Student: The target is the ribonuclease VapC from unclassified Gammaproteobacteria: MSAGFLLDTCAISEPTRTRPDAAVVAWLDQDHTAKQCYISVITVAEIQQGISRLGDVVRAGKLHTWLNNVMLPKFHGRTLDVDMDTAKLWGDMRGQAMRQGRPLTMVDSLLAATARTHGLTVVTRNVRDFETMGVEVFNPWESPR

The starting design is a 75-residue minibinder: MEIVEVKLIFQGVNDDGDDWAIIRVTDSEGEPYYFRVRLDTIKGSVSDEEAFLKFVKKKVKKYKTKNPKEIKDLD

Modelled complex:
């Protein structure tokens, strides 16, 4: 069993969807699971990017408030920076994949490198996106409760 | 269903810019049920646990479905 979970953007965003998947919400809500869920600073960057692309100032303002006053405090102490070990692993993973003709996307490989450095399982709907990156993956959309 | 606890577990903003929350409703057997609700609908109730519980008890009687695939809106 891993030391915990590293949520990708789709997993964090699921409760904010118009029609959230009940299994995903229930999984995120489990007491032991919630205490073992981490996010990466790259996921924060993706959320900020999504907000900054909005033309609607009112909606962007609400999302900034949600990000800073709801989401980030929820993960206080469980938001992972890109440390030196992660950076080296990330570069190694990408370099080896390039030699094999299988370039890795920057964001997914960074998430995988972060997870590997910390012994975490990546939580995602898109299991295939991580299948060559040497990381454990969990998909709560398809997990029985 | 006899409800013994209601808790706001998540809040966010949907595509239309409306503020929404997900609440967990726990029955006397410890079974959790999840509902989506507009924050305006519950804003006064969330600061008063007793009032929040009474509000939710009134609304949940209208819903008989347990553990749906998608989380249902609470009127």
């Amino acid at each position: 069993m891993s030391a915990g979970f590293l949520l990708d953007t789709c997993a964090i965003s699921e409760p904010t969807r118009t029609r959230p998947d009940a299994a995903v919400v229930a999984w995120l809500d489990q007491d032991h699971t919630a205490k073992q869920c981490y996010i990466s600073v790259i996921t924060v960057a993706e959320i900020q990017q999504g907000i900054s692309r909005l033309g609607d100032v009112v909606r962007a303002g609400k999302l900034h408030t949600w990000l800073n006053n709801v989401m980030l405090p929820k993960f206080h102490g469980r938001t992972l920076d890109v440390d030196m070990d992660t950076a080296k692993l990330w570069g190694d993973m990408r370099g080896q994949a390039m030699r094999q003709g299988r370039p890795l996307t920057m964001v997914d490989s960074l998430l995988a490198a972060t997870a590997r450095t910390h012994g975490l399982t990546v939580v995602t709907r898109n299991v295939r996106d991580f299948e060559t990156m040497g990381v454990e993956v969990f998909n709560p959309w398809e997990s029985p409760r | 269903m006899e409800i013994v606890e209601v808790k706001l577990i998540f809040q966010g903003v949907n595509d239309d810019g409306d503020d929404w929350a997900i609440i967990r409703v726990t029955d006397s057997e410890g079974e959790p049920y999840y509902f989506r609700v507009r924050l305006d609908t519950i804003k006064g109730s969330v600061s008063d646990e007793e009032a929040f519980l009474k509000f939710v008890k009134k609304k949940v009687k209208k819903y008989k479905t347990k553990n749906p695939k998608e989380i249902k809106d609470l009127d």

Where do they meet?

Tutor: The binder's three strands and nearby loops cover target residues P15 to D29, including the R17 to D21 loop, and a helical stretch from R59 to K74. Every structure and outcome here is a computed prediction, untested by experiment. Each round mutates the reference, meaning the best binder so far.

Student: What does I71S do in round one?

Tutor: It is predicted to impair binding severely. In a binder loop, I71 lies against target P20, A22 and V25 and makes a backbone hydrogen bond with P20. With serine, the binder has no reliable placement, perhaps because a small polar side chain cannot cover that nonpolar patch.

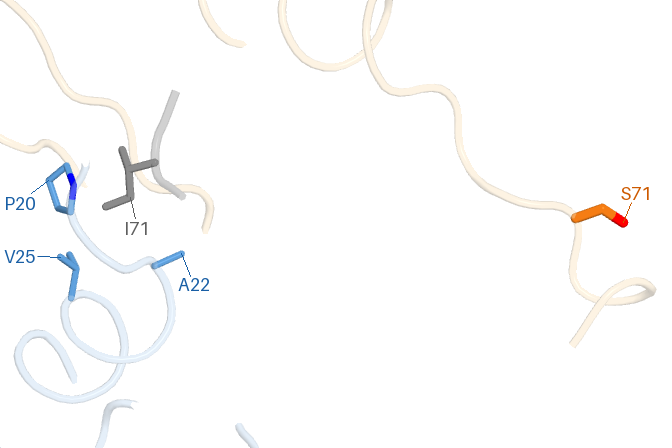
I71S is overlaid on the reference pose, with the old side chain gray, the new one orange and target P20, A22 and V25 blue. The close-ups each come from a single predicted structure, whose polar contacts are dashed; only those that persist from model to model count as bonds in the text.

Student: And F10H, in the first strand?

Tutor: This mutation is predicted to impair binding. The phenylalanine rests on target P15, and with histidine the binder's position becomes uncertain. A more polar ring probably suits that surface less well.

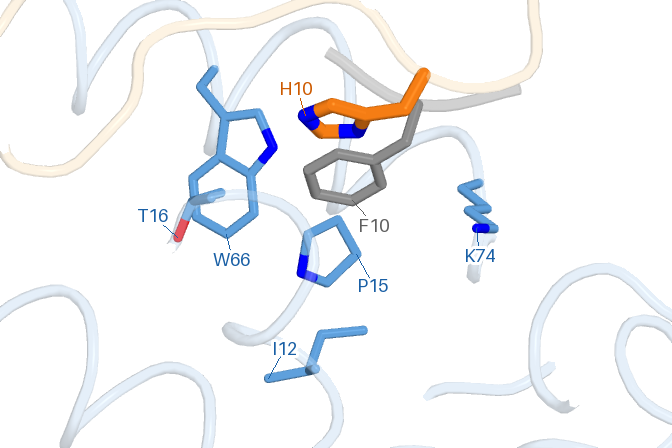
F10H is shown with target P15, W66 and K74.

Student: What about Q11V, G17A, P68I and E70T together?

Tutor: They are predicted to impair binding. In the reference, binder Q11 and G17 make backbone hydrogen bonds to target W66 and K62, while binder E70 touches target R19 and P68 grazes target A22. No dependable complex emerges, and no single mutation can be blamed.

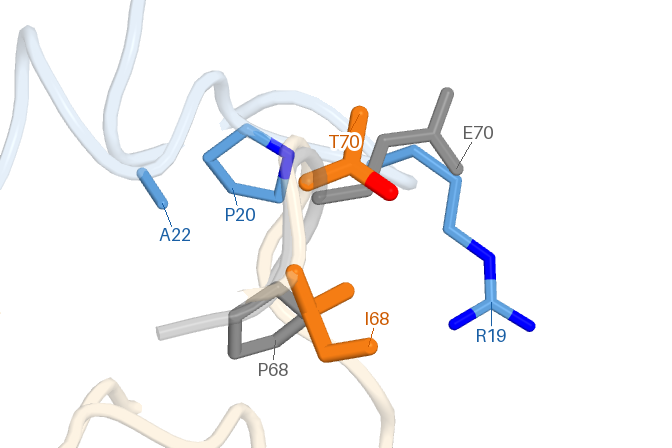
E70T and P68I appear with target R19, P20 and A22.

Student: How do F10L and D19N fare?

Tutor: Predicted binding is about unchanged, so neither is kept. Leucine retains target P15 and reaches V25, suggesting that another hydrophobic side chain can serve here. In the second strand, binder N19 loses aspartate's salt bridge to target K62. Gains and losses across the interface may cancel.

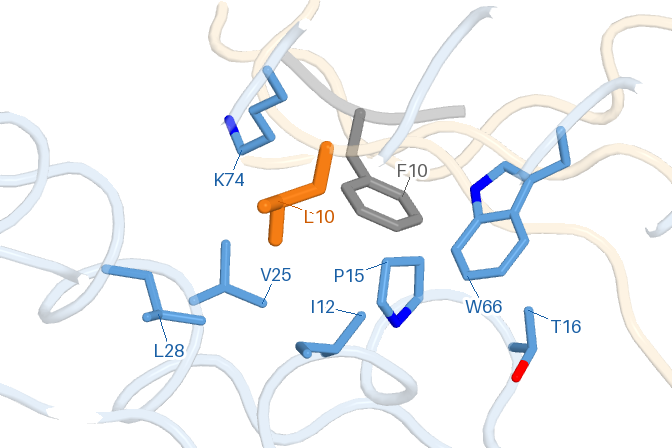
F10L is drawn with target P15, V25 and L28.

Student: Round five brings R24E and E70K.

Tutor: The pair is predicted to impair binding, leaving the pose unresolved. Binder R24 forms a salt bridge with target D29, and binder E70 lies against target R19. Each reversal could bring like charges together, though their effects cannot be separated.

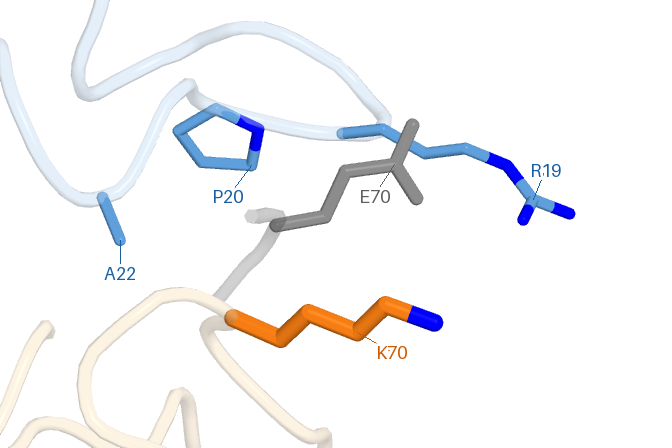
E70K is shown with target R19, P20 and A22.

Student: What happens with Q11D, D19S, I22Q and I71F?

Tutor: These are predicted to impair binding greatly. Binder Q11 and D19 meet the target helix, while binder I22 and I71 share target P20 and V25. The variant has no convincing placement. Added polarity at 22 or bulk at 71 might disrupt that shared patch.

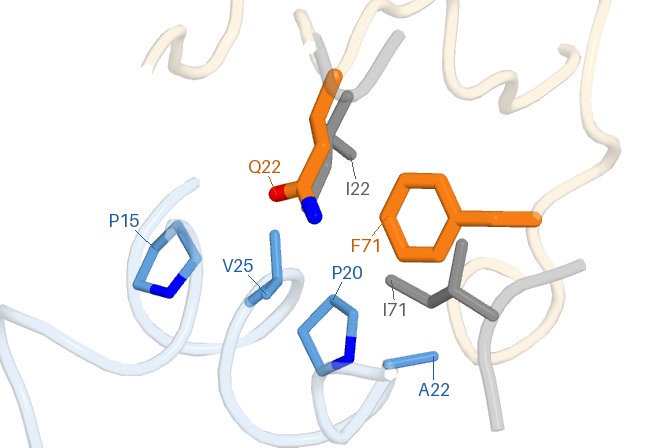
I71F and I22Q appear with target P15, P20, A22 and V25.

Student: And F10K, I22M, R36N and K69G?

Tutor: Again, they are predicted to impair binding sharply, with no settled pose. Lysine puts charge where binder F10 covers target P15. Binder R36, which hydrogen bonds to the target T18 backbone, is shortened, and glycine cannot replace K69's salt bridge to target D21. Any of these could matter.

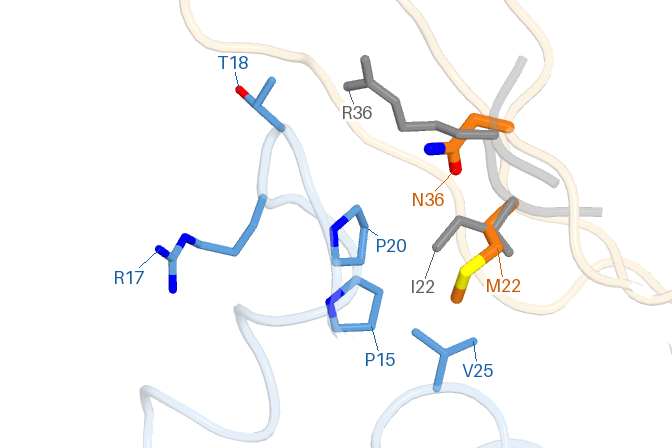
R36N and I22M are overlaid on the reference pose with target P15, T18, P20 and V25.

Student: What does K66R do?

Tutor: It leaves predicted binding much the same, and the starting design remains the reference. Neither side chain at this loop position touches the target consistently. Nearby, binder K69 and E70 lose their contacts with target D21, A22 and R19, and the contacts do not explain why that costs so little.

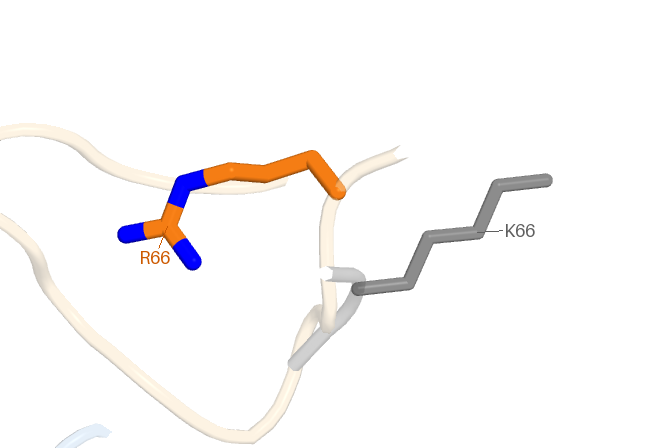
K66R is shown with no target residue close enough to draw.

Student: Round nine is E70Y.

Tutor: That is predicted to improve binding, and it enters the reference. Glutamate touches target R19, whereas tyrosine spans R19 and P20, plausibly because its broad ring lies well against arginine and proline. Elsewhere, binder W20 gains target P15 and T16, while binder I22 and R36 lose some packing.

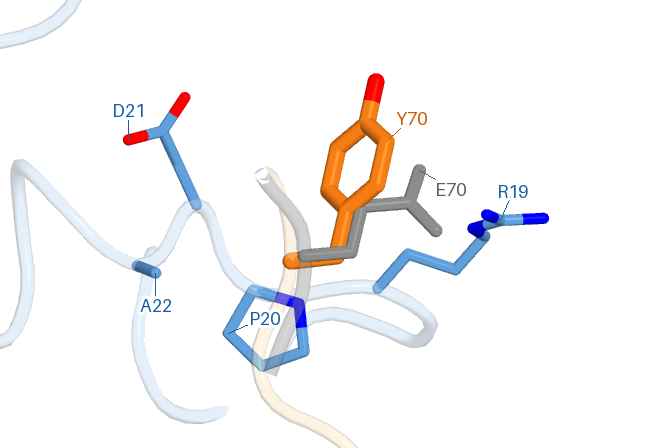
E70Y appears with target R19, P20, D21 and A22.

Student: What about F10L, D15A, G17K and K69N?

Tutor: Together they are predicted to impair binding heavily, and the binder cannot be placed reliably. In the reference, binder D15, G17 and K69 hydrogen bond to target T18, K62 and A22, respectively. Since F10L is tolerated in round four, the other mutations are likelier causes, though the background differs.

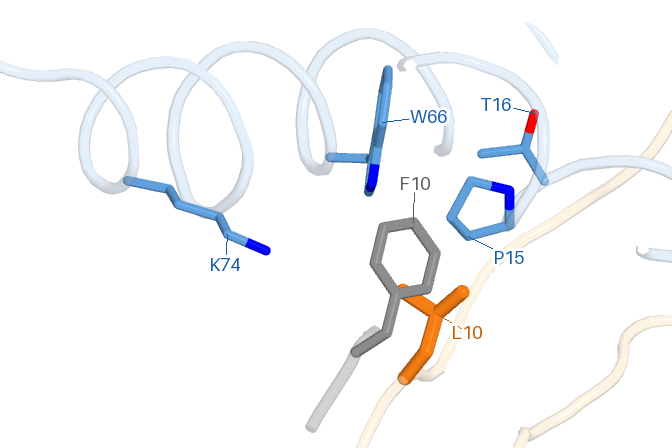
F10L is drawn with target P15, T16, W66 and K74.

Student: And D19E with I71V?

Tutor: This pair is predicted to improve binding, and both carry forward. Binder D19 only brushes target K62, while the longer glutamate settles against it. Valine preserves the backbone bond to target P20 and the packing on P20, A22 and V25. Binder I22 and R36 regain their packing as W20 loses its own. Either mutation could be responsible.

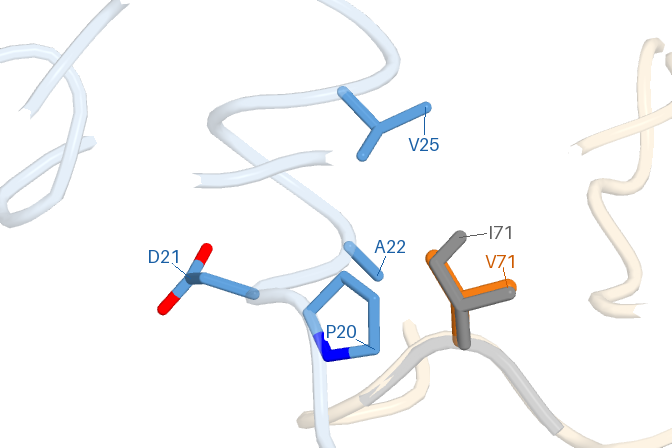
I71V is shown with target P20, A22 and V25.

Student: Round twelve combines L8V, I9V, D15P and T65G.

Tutor: They are predicted to improve binding greatly, and all join the reference. Binder V9 keeps target D29 and adds a backbone hydrogen bond to target K74, while binder F10 also reaches D29. The new proline gives up a salt bridge to target R17 but keeps the backbone bond to R59, possibly stiffening its loop. Binder positions 8 and 65 make no lasting contact before or after. The credit belongs to the set.

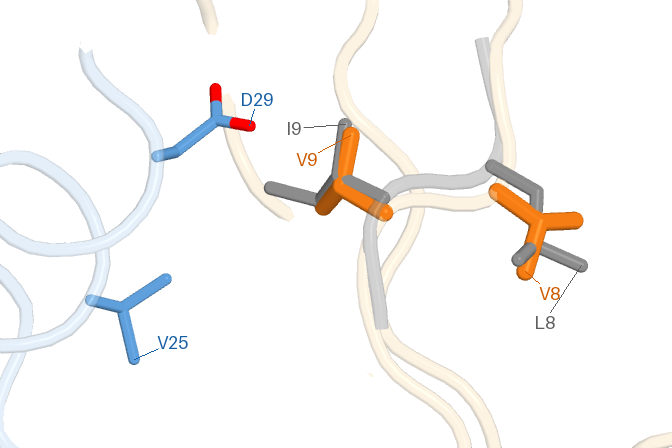
I9V and L8V appear with target V25 and D29.

Student: What do V13D and N14L do?

Tutor: The prediction is that they impair binding severely. Binder V13 lies against target K62 and L63, and aspartate keeps only K62. Binder L14 gains a backbone bond to K62 where asparagine only skims the target, but backbone bonds to target W66 and R59 disappear. Charge beside a leucine may unsettle this end of the first strand.

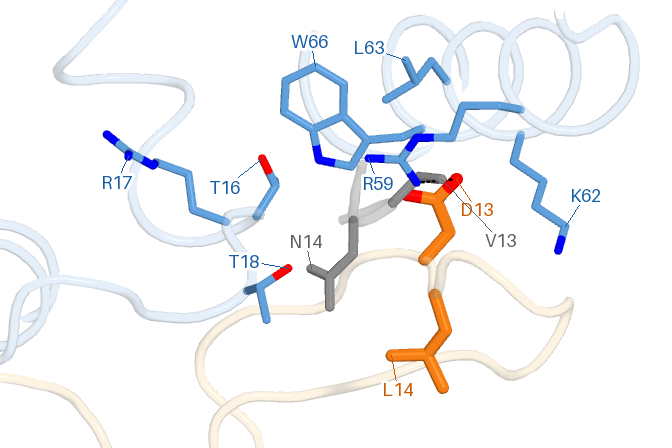
V13D and N14L are drawn with target R59, K62, L63 and W66.

Student: How about P15A, E19L, R36E and Y70F?

Tutor: This set is predicted to impair binding strongly, with no trustworthy pose. Glutamate cannot donate binder R36's hydrogen bond to the target T18 backbone, and leucine removes the negative charge beside target K62. Losing the binder's loop proline or tyrosine hydroxyl could also contribute.

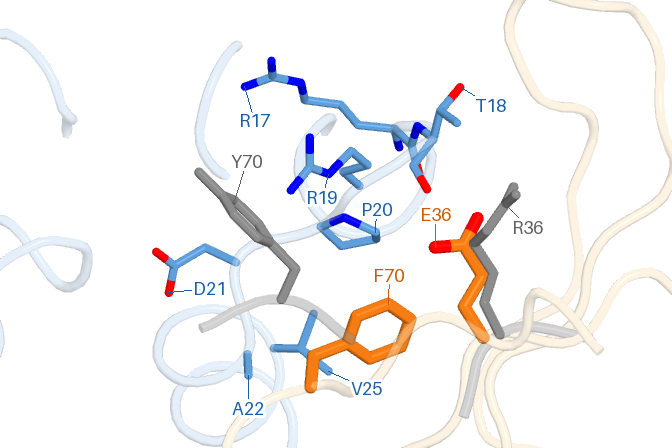
Y70F and R36E are overlaid on the reference pose with target T18, R19 and P20.

Student: And E49P?

Tutor: Binding is predicted to stay about level, so the reference stands. The position is in the binder's second helix, where neither residue makes a steady target contact.

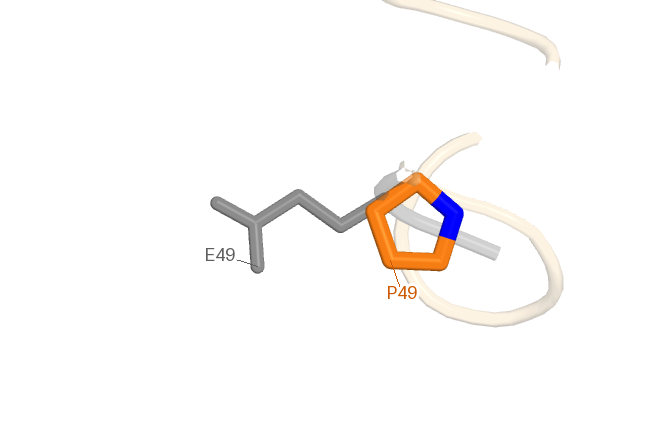
E49P is shown with no target residue near enough to draw.

Student: What comes of V13A, I22A, R24N and Y34K?

Tutor: They are predicted to impair binding drastically, leaving the arrangement uncertain. The alanines trim side chains that cover target L63, P15, P20 and V25. Binder R24 and Y34 both bond to target D29, with the third-strand tyrosine also covering target V25 and A26. Much of the sheet's grip is probably removed at once.

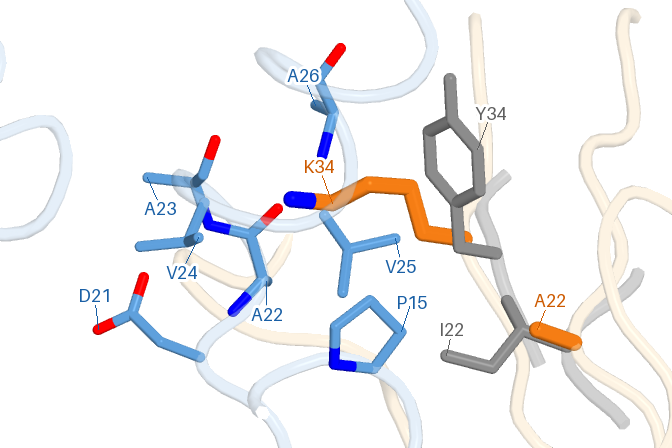
Y34K and I22A are overlaid on the reference pose with target P15, V25 and A26.

Student: What about G17I and Y70R?

Tutor: These mutations are predicted to impair binding greatly. Isoleucine loses glycine's backbone bond to target K62, perhaps because it restricts the backbone's shape. Arginine hydrogen bonds to the target R19 backbone, but gives up target P20 and sits near the like charge of target R125. Either could account for the result.

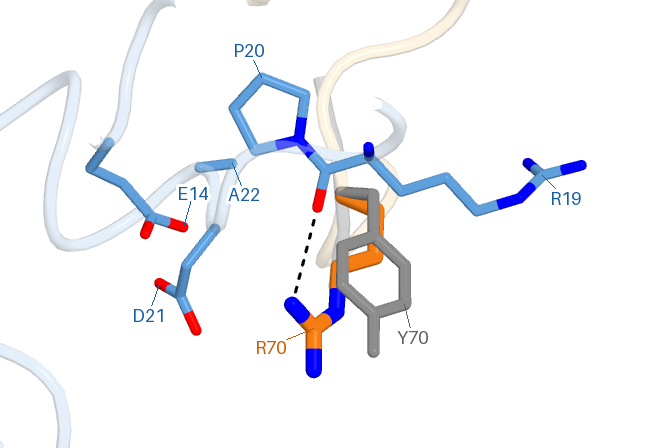
Y70R appears with target E14, R19 and P20.

Student: Which design comes out best overall?

Tutor: The one from round twelve, carrying L8V, I9V, D15P, D19E, T65G, E70Y and I71V. It is predicted to bind far better than the start, with a confidently modelled interface: MEIVEVKVVFQGVNPDGDEWAIIRVTDSEGEPYYFRVRLDTIKGSVSDEEAFLKFVKKKVKKYKGKNPKYVKDLD

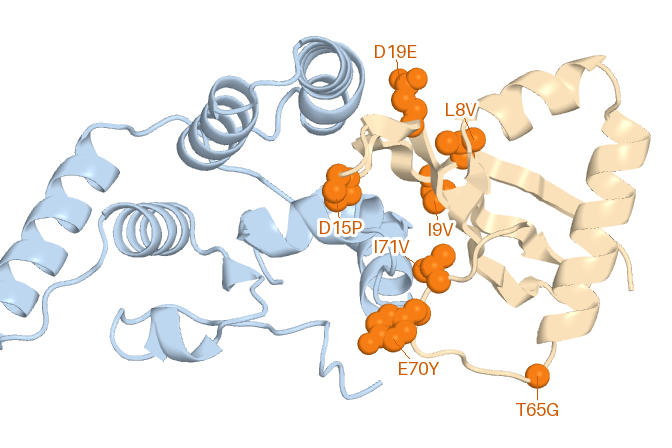
The final complex shows the target in pale blue and the binder in pale orange, with side chains that differ from the start as orange spheres.

Student: So what does this target want from a binder?

Tutor: The predictions favor nonpolar cover over target P15, P20, A22 and V25. On the binder, that means phenylalanine or possibly leucine at 10, isoleucine at 22, and valine or isoleucine at 71, with tyrosine at 70 across target R19 and P20. Single mutations support the roles of 10, 70 and 71, while the rest is inferred from contacts and combined changes.

Around that patch, they favor binder R24 and Y34 for target D29, and binder R36 for the target T18 backbone. Along the target's R59 to K74 stretch, they favor backbone hydrogen bonds from binder V9, Q11, P15 and G17, with binder V13 against target L63 and binder E19 beside target K62. They argue against polar or charged replacements on the nonpolar patch, shrinking several sheet side chains together, replacing binder G17, and placing like charges near target D29 or the target's arginines.